Q: The target is a bacterial protein annotated as S23 ribosomal protein: MSELKYAASFRELIVYQKARQLSREIFQFTARFPKEEMFSLTDQVRRSSRSVGAQIAEAWGKRKYEKHFASKLTDADGEQYETQHWIETARDCDYLTPQETESLLQRYAEIGRLLGGMIAKSDQFCNPSPYHVRELQADYIVSTSDD

The starting design is a nanobody: EVQLVESGGGVVQPGGSLRLSCAASGFTFSSYSMYWYRQAAGIERELIASILSDGFTMYVDSVKGRFTISRDNSENTMYLQMNSLRAEDTGLYYCARLESFVIPLIPPGAEDMAYWGQGTLVTVSS

Modelled complex:
């Protein structure tokens, strides 16, 4: 008989794992950007991409206060939108291929959808029980289209 | 109707390799995250690797670096490449799918799976 699983750490959150992998990839892509961008576009997109994961971790630490938890997740959502903007900027400068750009944008949009799901279920994250853990596994639309 | 069929199991020596396949039918494969579970004798099924619908992969620590999950949406097939096999990898390997195509917020447990294959046996022995 299996027990319901409860996330013991922010590291178990799927959105955190995805954000962390994406920030690593942003680091790798931006290493190829011109040196002129080191303290501008490269700096900005590295900062915003890394902030997504940091804001999720901070939200986890604020689970005692549901509104603070949700507010920090909203901050993470803002950072993922900002990261999308910098990715489009990099495309406009021809630093990323159209294929690289589309892939990154779709994956950050999914980060946004997962954050939205956590915000919608913030009471369950802040007041967990065995039955709440099952609801946190609720499915969300996984389409990569941003129409 | 949803069907999942595993194949590729067999007997292999420690340090060897095997490649498992999970052929899927009866649903839009590319829309769903897929999961590999393993069951050793006398133990409950444990999640070992996941591949989400967008291609994101996750592994438990015991297989990380040795196992690689992948998918080919054009062939409706998920794979598990298992390298550097150890005796503790012996067990029945299952592919599984959740009821919905939405990505869960936390890793699912075995009881959350709506569909299972019949399993393919992997035996690692000298």
């Amino acid at each position: 008989m299996s027990e319901l699983k409860y996330a013991a750490s922010f590291r178990e959150l799927i959105v955190y794992q995805k954000a962390r992998q994406l920030s690593r990839e942003i680091f790798q892509f931006t290493a190829r950007f011109p040196k002129e961008e080191m303290f501008s576009l490269t700096d900005q997109v590295r900062r915003s991409s890394r902030s997504v994961g940091a804001q999720i971790a901070e939200a986890w630490g604020k689970r005692k206060y549901e509104k603070h938890f949700a507010s920090k997740l909203t901050d993470a959502d803002g950072e993922q939108y900002e990261t999308q903007h910098w990715i489009e900027t990099a495309r406009d400068c021809d630093y990323l291929t159209p294929q690289e750009t589309e892939s990154l944008l779709q994956r950050y949009a999914e980060i946004g959808r997962l954050l939205g799901g956590m915000i919608a279920k913030s009471d369950q994250f802040c007041n967990p029980s065995p039955y709440h853990v099952r609801e946190l596994q609720a499915d969300y639309i996984v389409s990569t289209s941003d129409d | 109707e949803v069907q999942l069929v595993e194949s590729g199991g067999g007997v292999v020596q420690p340090g060897g390799s095997l490649r498992l396949s999970c052929a899927a039918s009866g649903f839009t494969f590319s829309s769903y995250s897929m999961y590999w579970y393993r069951q050793a004798a006398g133990i409950e099924r444990e999640l070992i690797a996941s591949i989400l619908s967008d291609g994101f992969t996750m592994y438990v620590d015991s297989v990380k670096g040795r196992f690689t999950i992948s998918r080919d949406n054009s062939e409706n097939t998920m794979y598990l490449q298992m390298n550097s096999l150890r005796a503790e990898d012996t067990g029945l390997y299952y592919c599984a799918r959740l009821e919905s195509f939405v990505i869960p917020l936390i890793p699912p447990g075995a009881e959350d799976m709506a569909y299972w294959g019949q399993g393919t046996l992997v035996t690692v022995s000298s």

How does it sit?

A: It uses the loops CDR2 and CDR3. Numbering each chain sequentially, CDR2's Asp54 forms a salt bridge with target Lys18, while Phe56 and Met58 lie along the same target helix. CDR3 presents a nonpolar stretch from Val102 to Pro107. All structures and changes in binding here are predictions, not measurements.

Q: What does Ser31→Tyr + Ser53→Val do to the nanobody?

A: It makes a poorer predicted binder. Neither serine, in CDR1 and CDR2 respectively, holds a steady target contact, and the variant cannot be placed reliably, so contacts don't explain the loss.

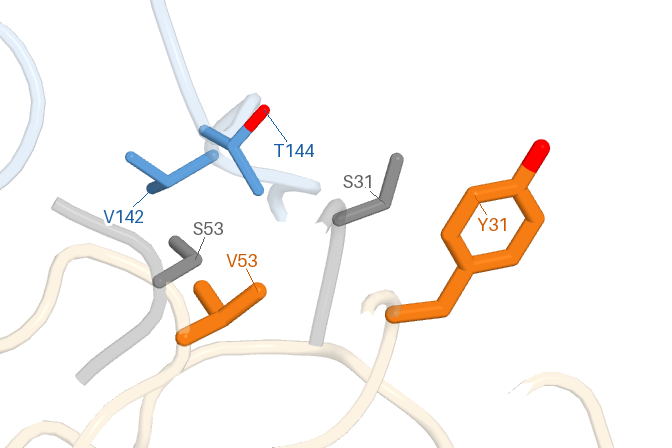
Ser31→Tyr + Ser53→Val, with old side chains gray, new ones orange, and target Val142 and Thr144 blue. Throughout, dashed lines are the polar contacts of just the one model drawn; some don't hold up in repeat predictions, and the text doesn't count them.

Q: And Pro104→Ala, in CDR3?

A: That is a far poorer predicted binder. Proline rests against target Ile14; alanine's position is uncertain. Losing the ring may loosen the loop's shape.

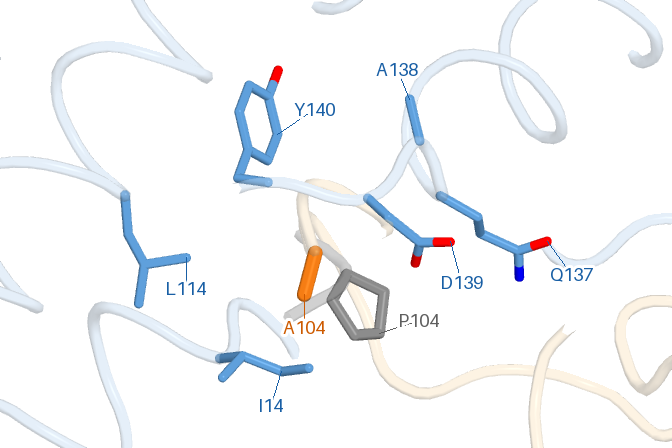
Pro104→Ala, overlaid on the earlier pose, with target Ile14 and Leu114.

Q: What about Phe56→Tyr?

A: The predicted binder is much poorer. This CDR2 ring lies against target Gln17, Lys18 and Gln21. Tyrosine yields no dependable pose, but its hydroxyl may be hard to accommodate there.

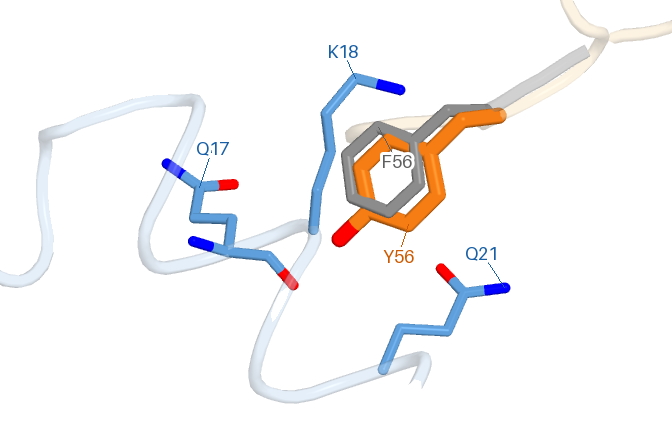
Phe56→Tyr on the earlier pose, with target Gln17, Lys18 and Gln21.

Q: How does Leu105→Glu fare?

A: It is a far poorer predicted binder. Leucine nestles among target Leu114, Gly117, Met118 and Phe125, and its backbone hydrogen-bonds to that of target Ile14. Glutamate's placement is unresolved, though burying a charge in this oily patch is probably costly.

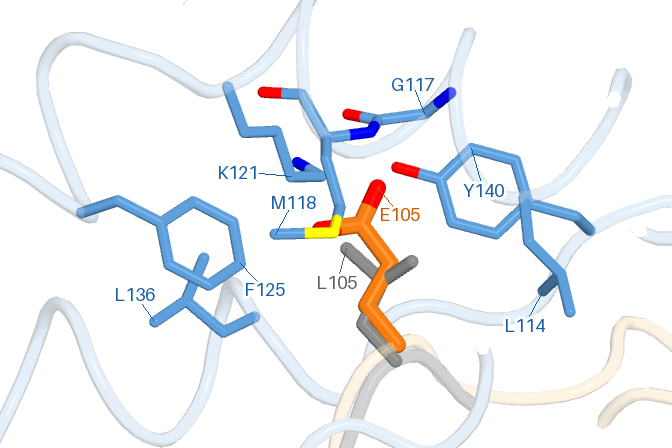
Leu105→Glu on the earlier pose, with target Leu114, Met118 and Phe125.

Q: And next door, Ile106→Tyr?

A: This step gives a poorer predicted binder. Isoleucine leans on target Gln137. The larger ring may fit less well, although no trustworthy pose shows how.

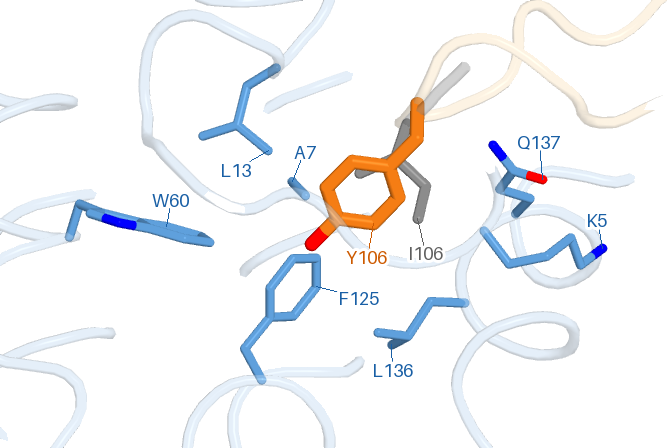
Ile106→Tyr, with target Phe125, Leu136 and Gln137.

Q: What comes of Leu52→Tyr + Leu105→Phe?

A: A much poorer predicted binder, with no clear placement. CDR2's Leu52 only grazes target Ile14 and Lys18, whereas Leu105 occupies the nonpolar patch. Either aromatic ring could crowd the interface.

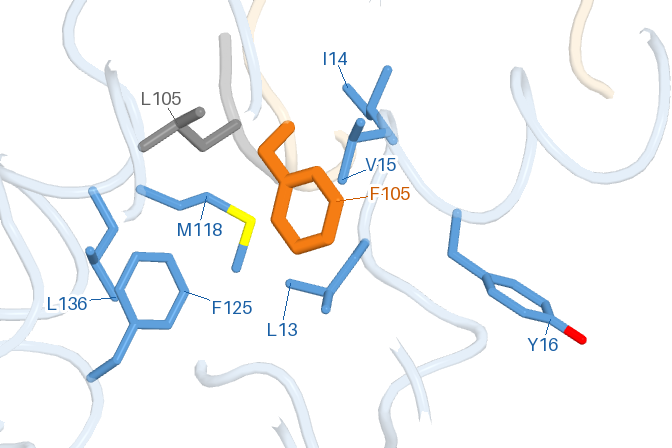
Leu105→Phe on the earlier pose, with target Ile14, Met118 and Phe125.

Q: What about Ile106→Gly?

A: It is a far poorer predicted binder, and its pose is uncertain. Glycine removes the side chain that meets target Gln137 and adds flexibility. Taken with tyrosine, this suggests a medium-sized aliphatic residue suits the position.

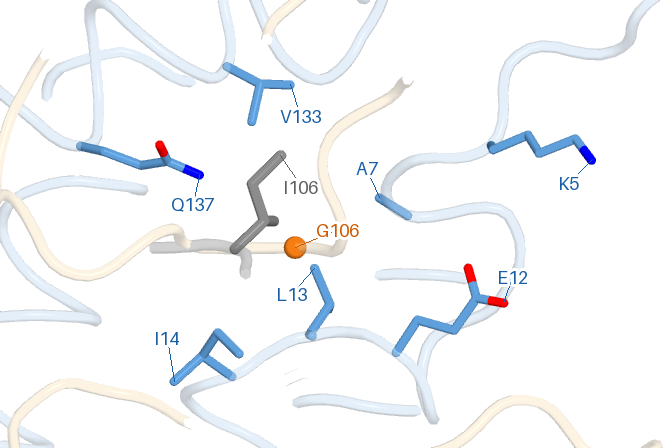
Ile106→Gly, with target Ala7, Glu12 and Gln137.

Q: And Leu98→His + Val102→His, both in CDR3?

A: The result is about as good a predicted binder. Leu98 has no steady contact, while His98 brushes target Gln137 and Ala138. His102 keeps valine's contacts with target Tyr140 and Ile141 and adds Val142, and binder Ile106 gains target Leu136. The extra contacts bring no clear benefit, so the start remains the working design.

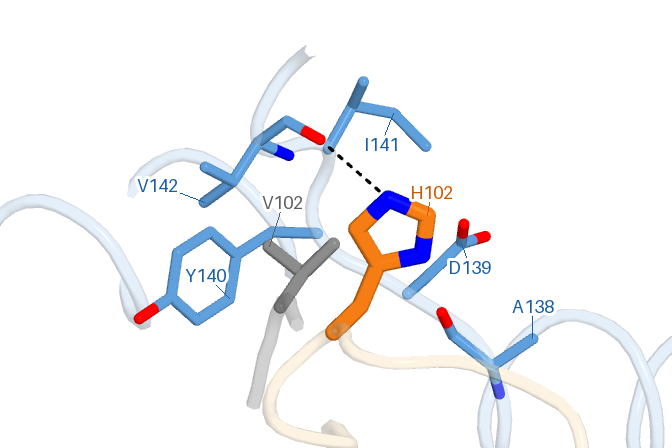
Val102→His, with target Tyr140, Ile141 and Val142.

Q: What does Asp54→Ser do?

A: It leaves a much poorer predicted binder that cannot be docked with confidence. Neutral serine cannot replace the CDR2 salt bridge to target Lys18, a likely cause.

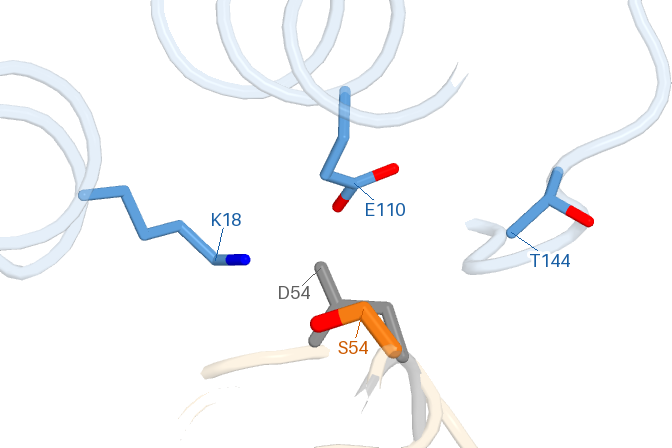
Asp54→Ser on the earlier pose, with target Lys18 and Glu110.

Q: How about Phe101→Tyr?

A: As a predicted binder it is essentially unchanged, and the swap isn't kept. This CDR3 phenylalanine skims target Val142; tyrosine skims both Ile141 and Val142. Such a peripheral site seems indifferent to a hydroxyl.

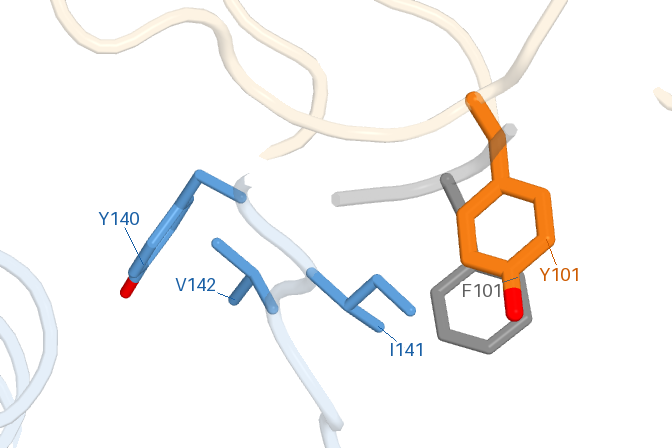
Phe101→Tyr, with target Tyr140, Ile141 and Val142.

Q: And Ser100→Lys + Pro104→Ile?

A: Together they make a far poorer predicted binder, without a reliable pose. In CDR3, Ser100 has no steady partner, while Pro104 meets target Ile14. Losing proline is a plausible cause, given the alanine result, but lysine may contribute.

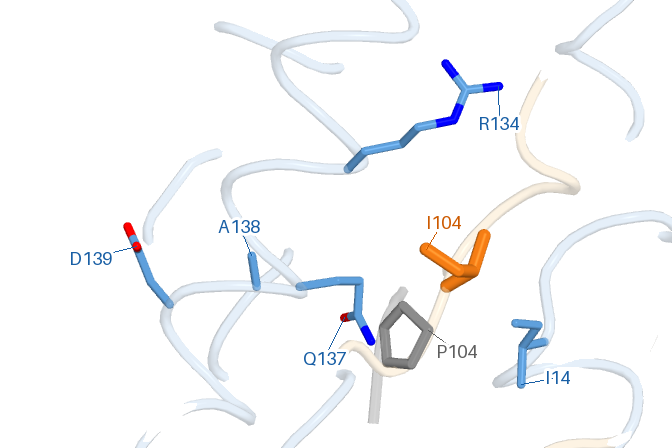
Pro104→Ile, with target Ile14, Gln137 and Ala138.

Q: What happens with Asp54→Asn?

A: The variant is a far poorer predicted binder, its placement unresolved. Asparagine is about aspartate's size but neutral, which suggests that charge is what matters opposite target Lys18.

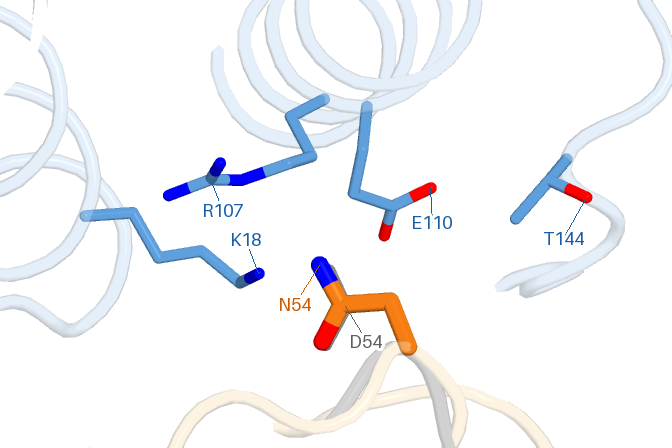
Asp54→Asn on the earlier pose, with target Lys18, Arg107 and Glu110.

Q: What about Phe101→Gly + Val102→Ser?

A: This is a better predicted binder and becomes the working design. Phenylalanine's light touch on target Val142 and valine's packing against target Tyr140 and Ile141 both go, and neither new residue makes a steady contact. Contacts therefore don't explain the gain. Smaller residues might let CDR3 settle more easily, but neither swap can be credited alone.

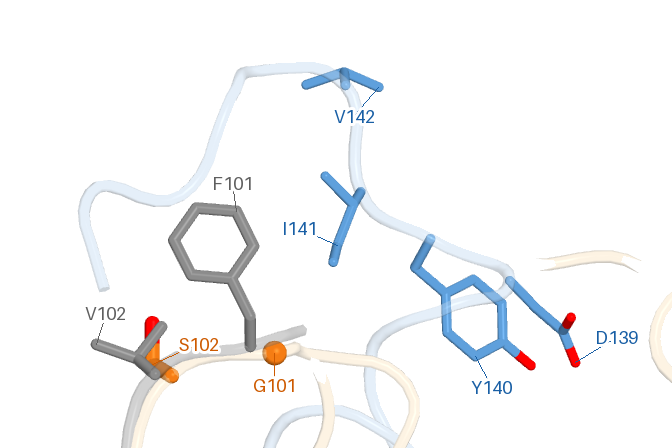
Phe101→Gly + Val102→Ser, with target Tyr140, Ile141 and Val142.

Q: From there, Asp54→Gln + Glu111→Tyr?

A: That step produces a much poorer predicted binder, with no convincing pose. CDR3's Glu111 only brushes target Glu3, Leu4 and Lys5. Losing the salt bridge to target Lys18 seems the likelier cause, though the swaps aren't separated.

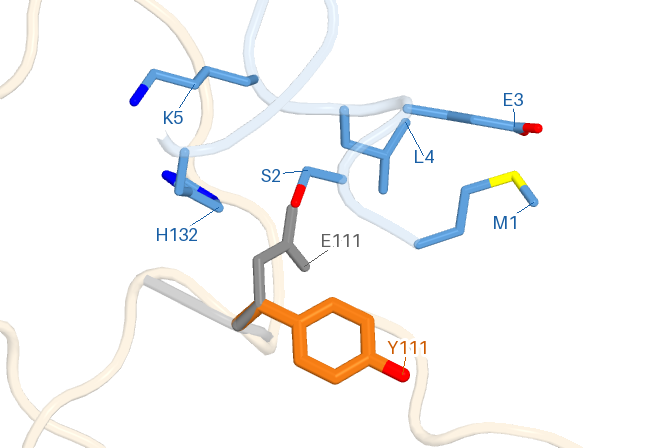
Glu111→Tyr on the earlier pose, with target Glu3, Leu4 and Lys5.

Q: And Asp54→Arg + Leu105→Trp?

A: The pair is a far poorer predicted binder and cannot be placed reliably. Arginine could repel target Lys18, which aspartate attracts, and tryptophan may be too bulky for leucine's site by target Met118 and Phe125. Either could be responsible.

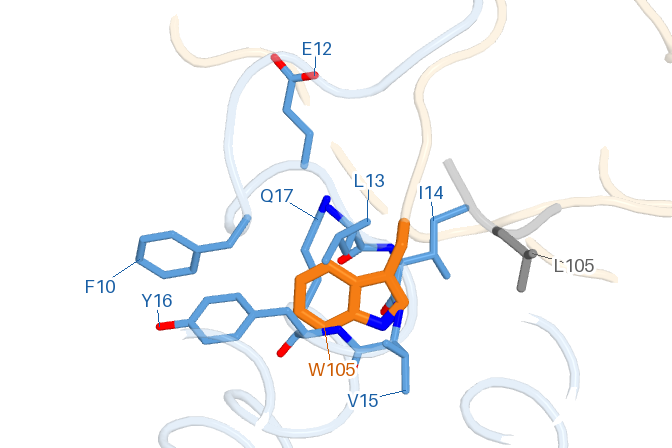
Leu105→Trp on the earlier pose, with target Leu13, Ile14 and Val15.

Q: How does Pro107→Ile fare?

A: It gives a better predicted binder and is carried forward. In the working design, this CDR3 proline lies against target Glu12. Isoleucine packs against both target Glu12 and Ile14 and forms a backbone-to-backbone hydrogen bond with Glu12. Unlike proline, it has a backbone NH to donate, which may explain the gain. Elsewhere, binder Ile106 gains target Phe125, while Pro104 loses target Ile14 and Leu105 loses target Leu114.

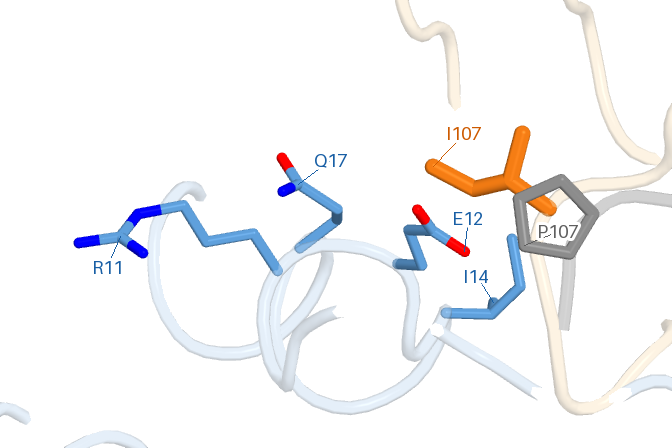
Pro107→Ile, with target Arg11, Glu12, Ile14 and Gln17.

Q: Which design ranks highest overall?

A: The one carrying Phe101→Gly + Val102→Ser + Pro107→Ile: EVQLVESGGGVVQPGGSLRLSCAASGFTFSSYSMYWYRQAAGIERELIASILSDGFTMYVDSVKGRFTISRDNSENTMYLQMNSLRAEDTGLYYCARLESGSIPLIIPGAEDMAYWGQGTLVTVSS

It is a far better predicted binder than the start, with moderate confidence in its modelled interface.

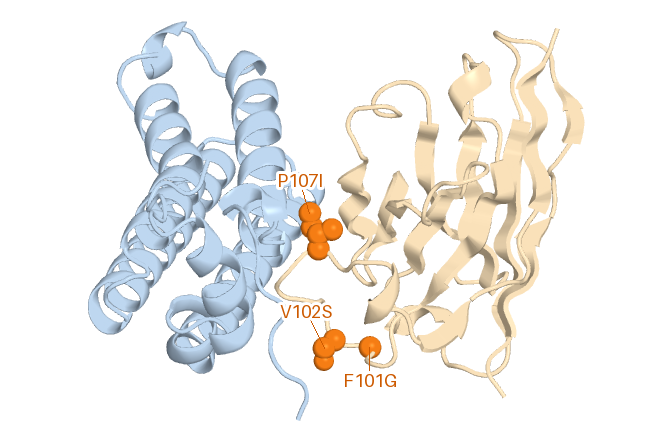
The final complex, with the target pale blue, the binder pale orange and side chains that differ from the start as orange spheres.

Q: What does this target want from a binder?

A: In CDR2, the predictions favor negatively charged Asp54 opposite target Lys18, even with target Glu110 nearby. They prefer phenylalanine to tyrosine at 56, against target Gln17, Lys18 and Gln21. Binder Met58 and Ile103 add packing, though neither is varied.

In CDR3, they favor three aliphatic residues in a row: Leu105 against target Gly117, Met118 and Phe125; Ile106 against target Leu4, Ala7, Glu12 and Phe125; and Ile107 against target Glu12 and Ile14. Backbone hydrogen bonds from 105 and 107 tie this stretch to the target. Proline is favored at 104, perhaps for loop shape, since its packing is absent from the final model. So is the small pair Gly101 and Ser102.

The predictions argue against removing the negative charge at 54, putting glutamate at 105, or using glycine or tyrosine at 106. Aromatics at 105 also look unfavorable, though they appear only alongside other swaps.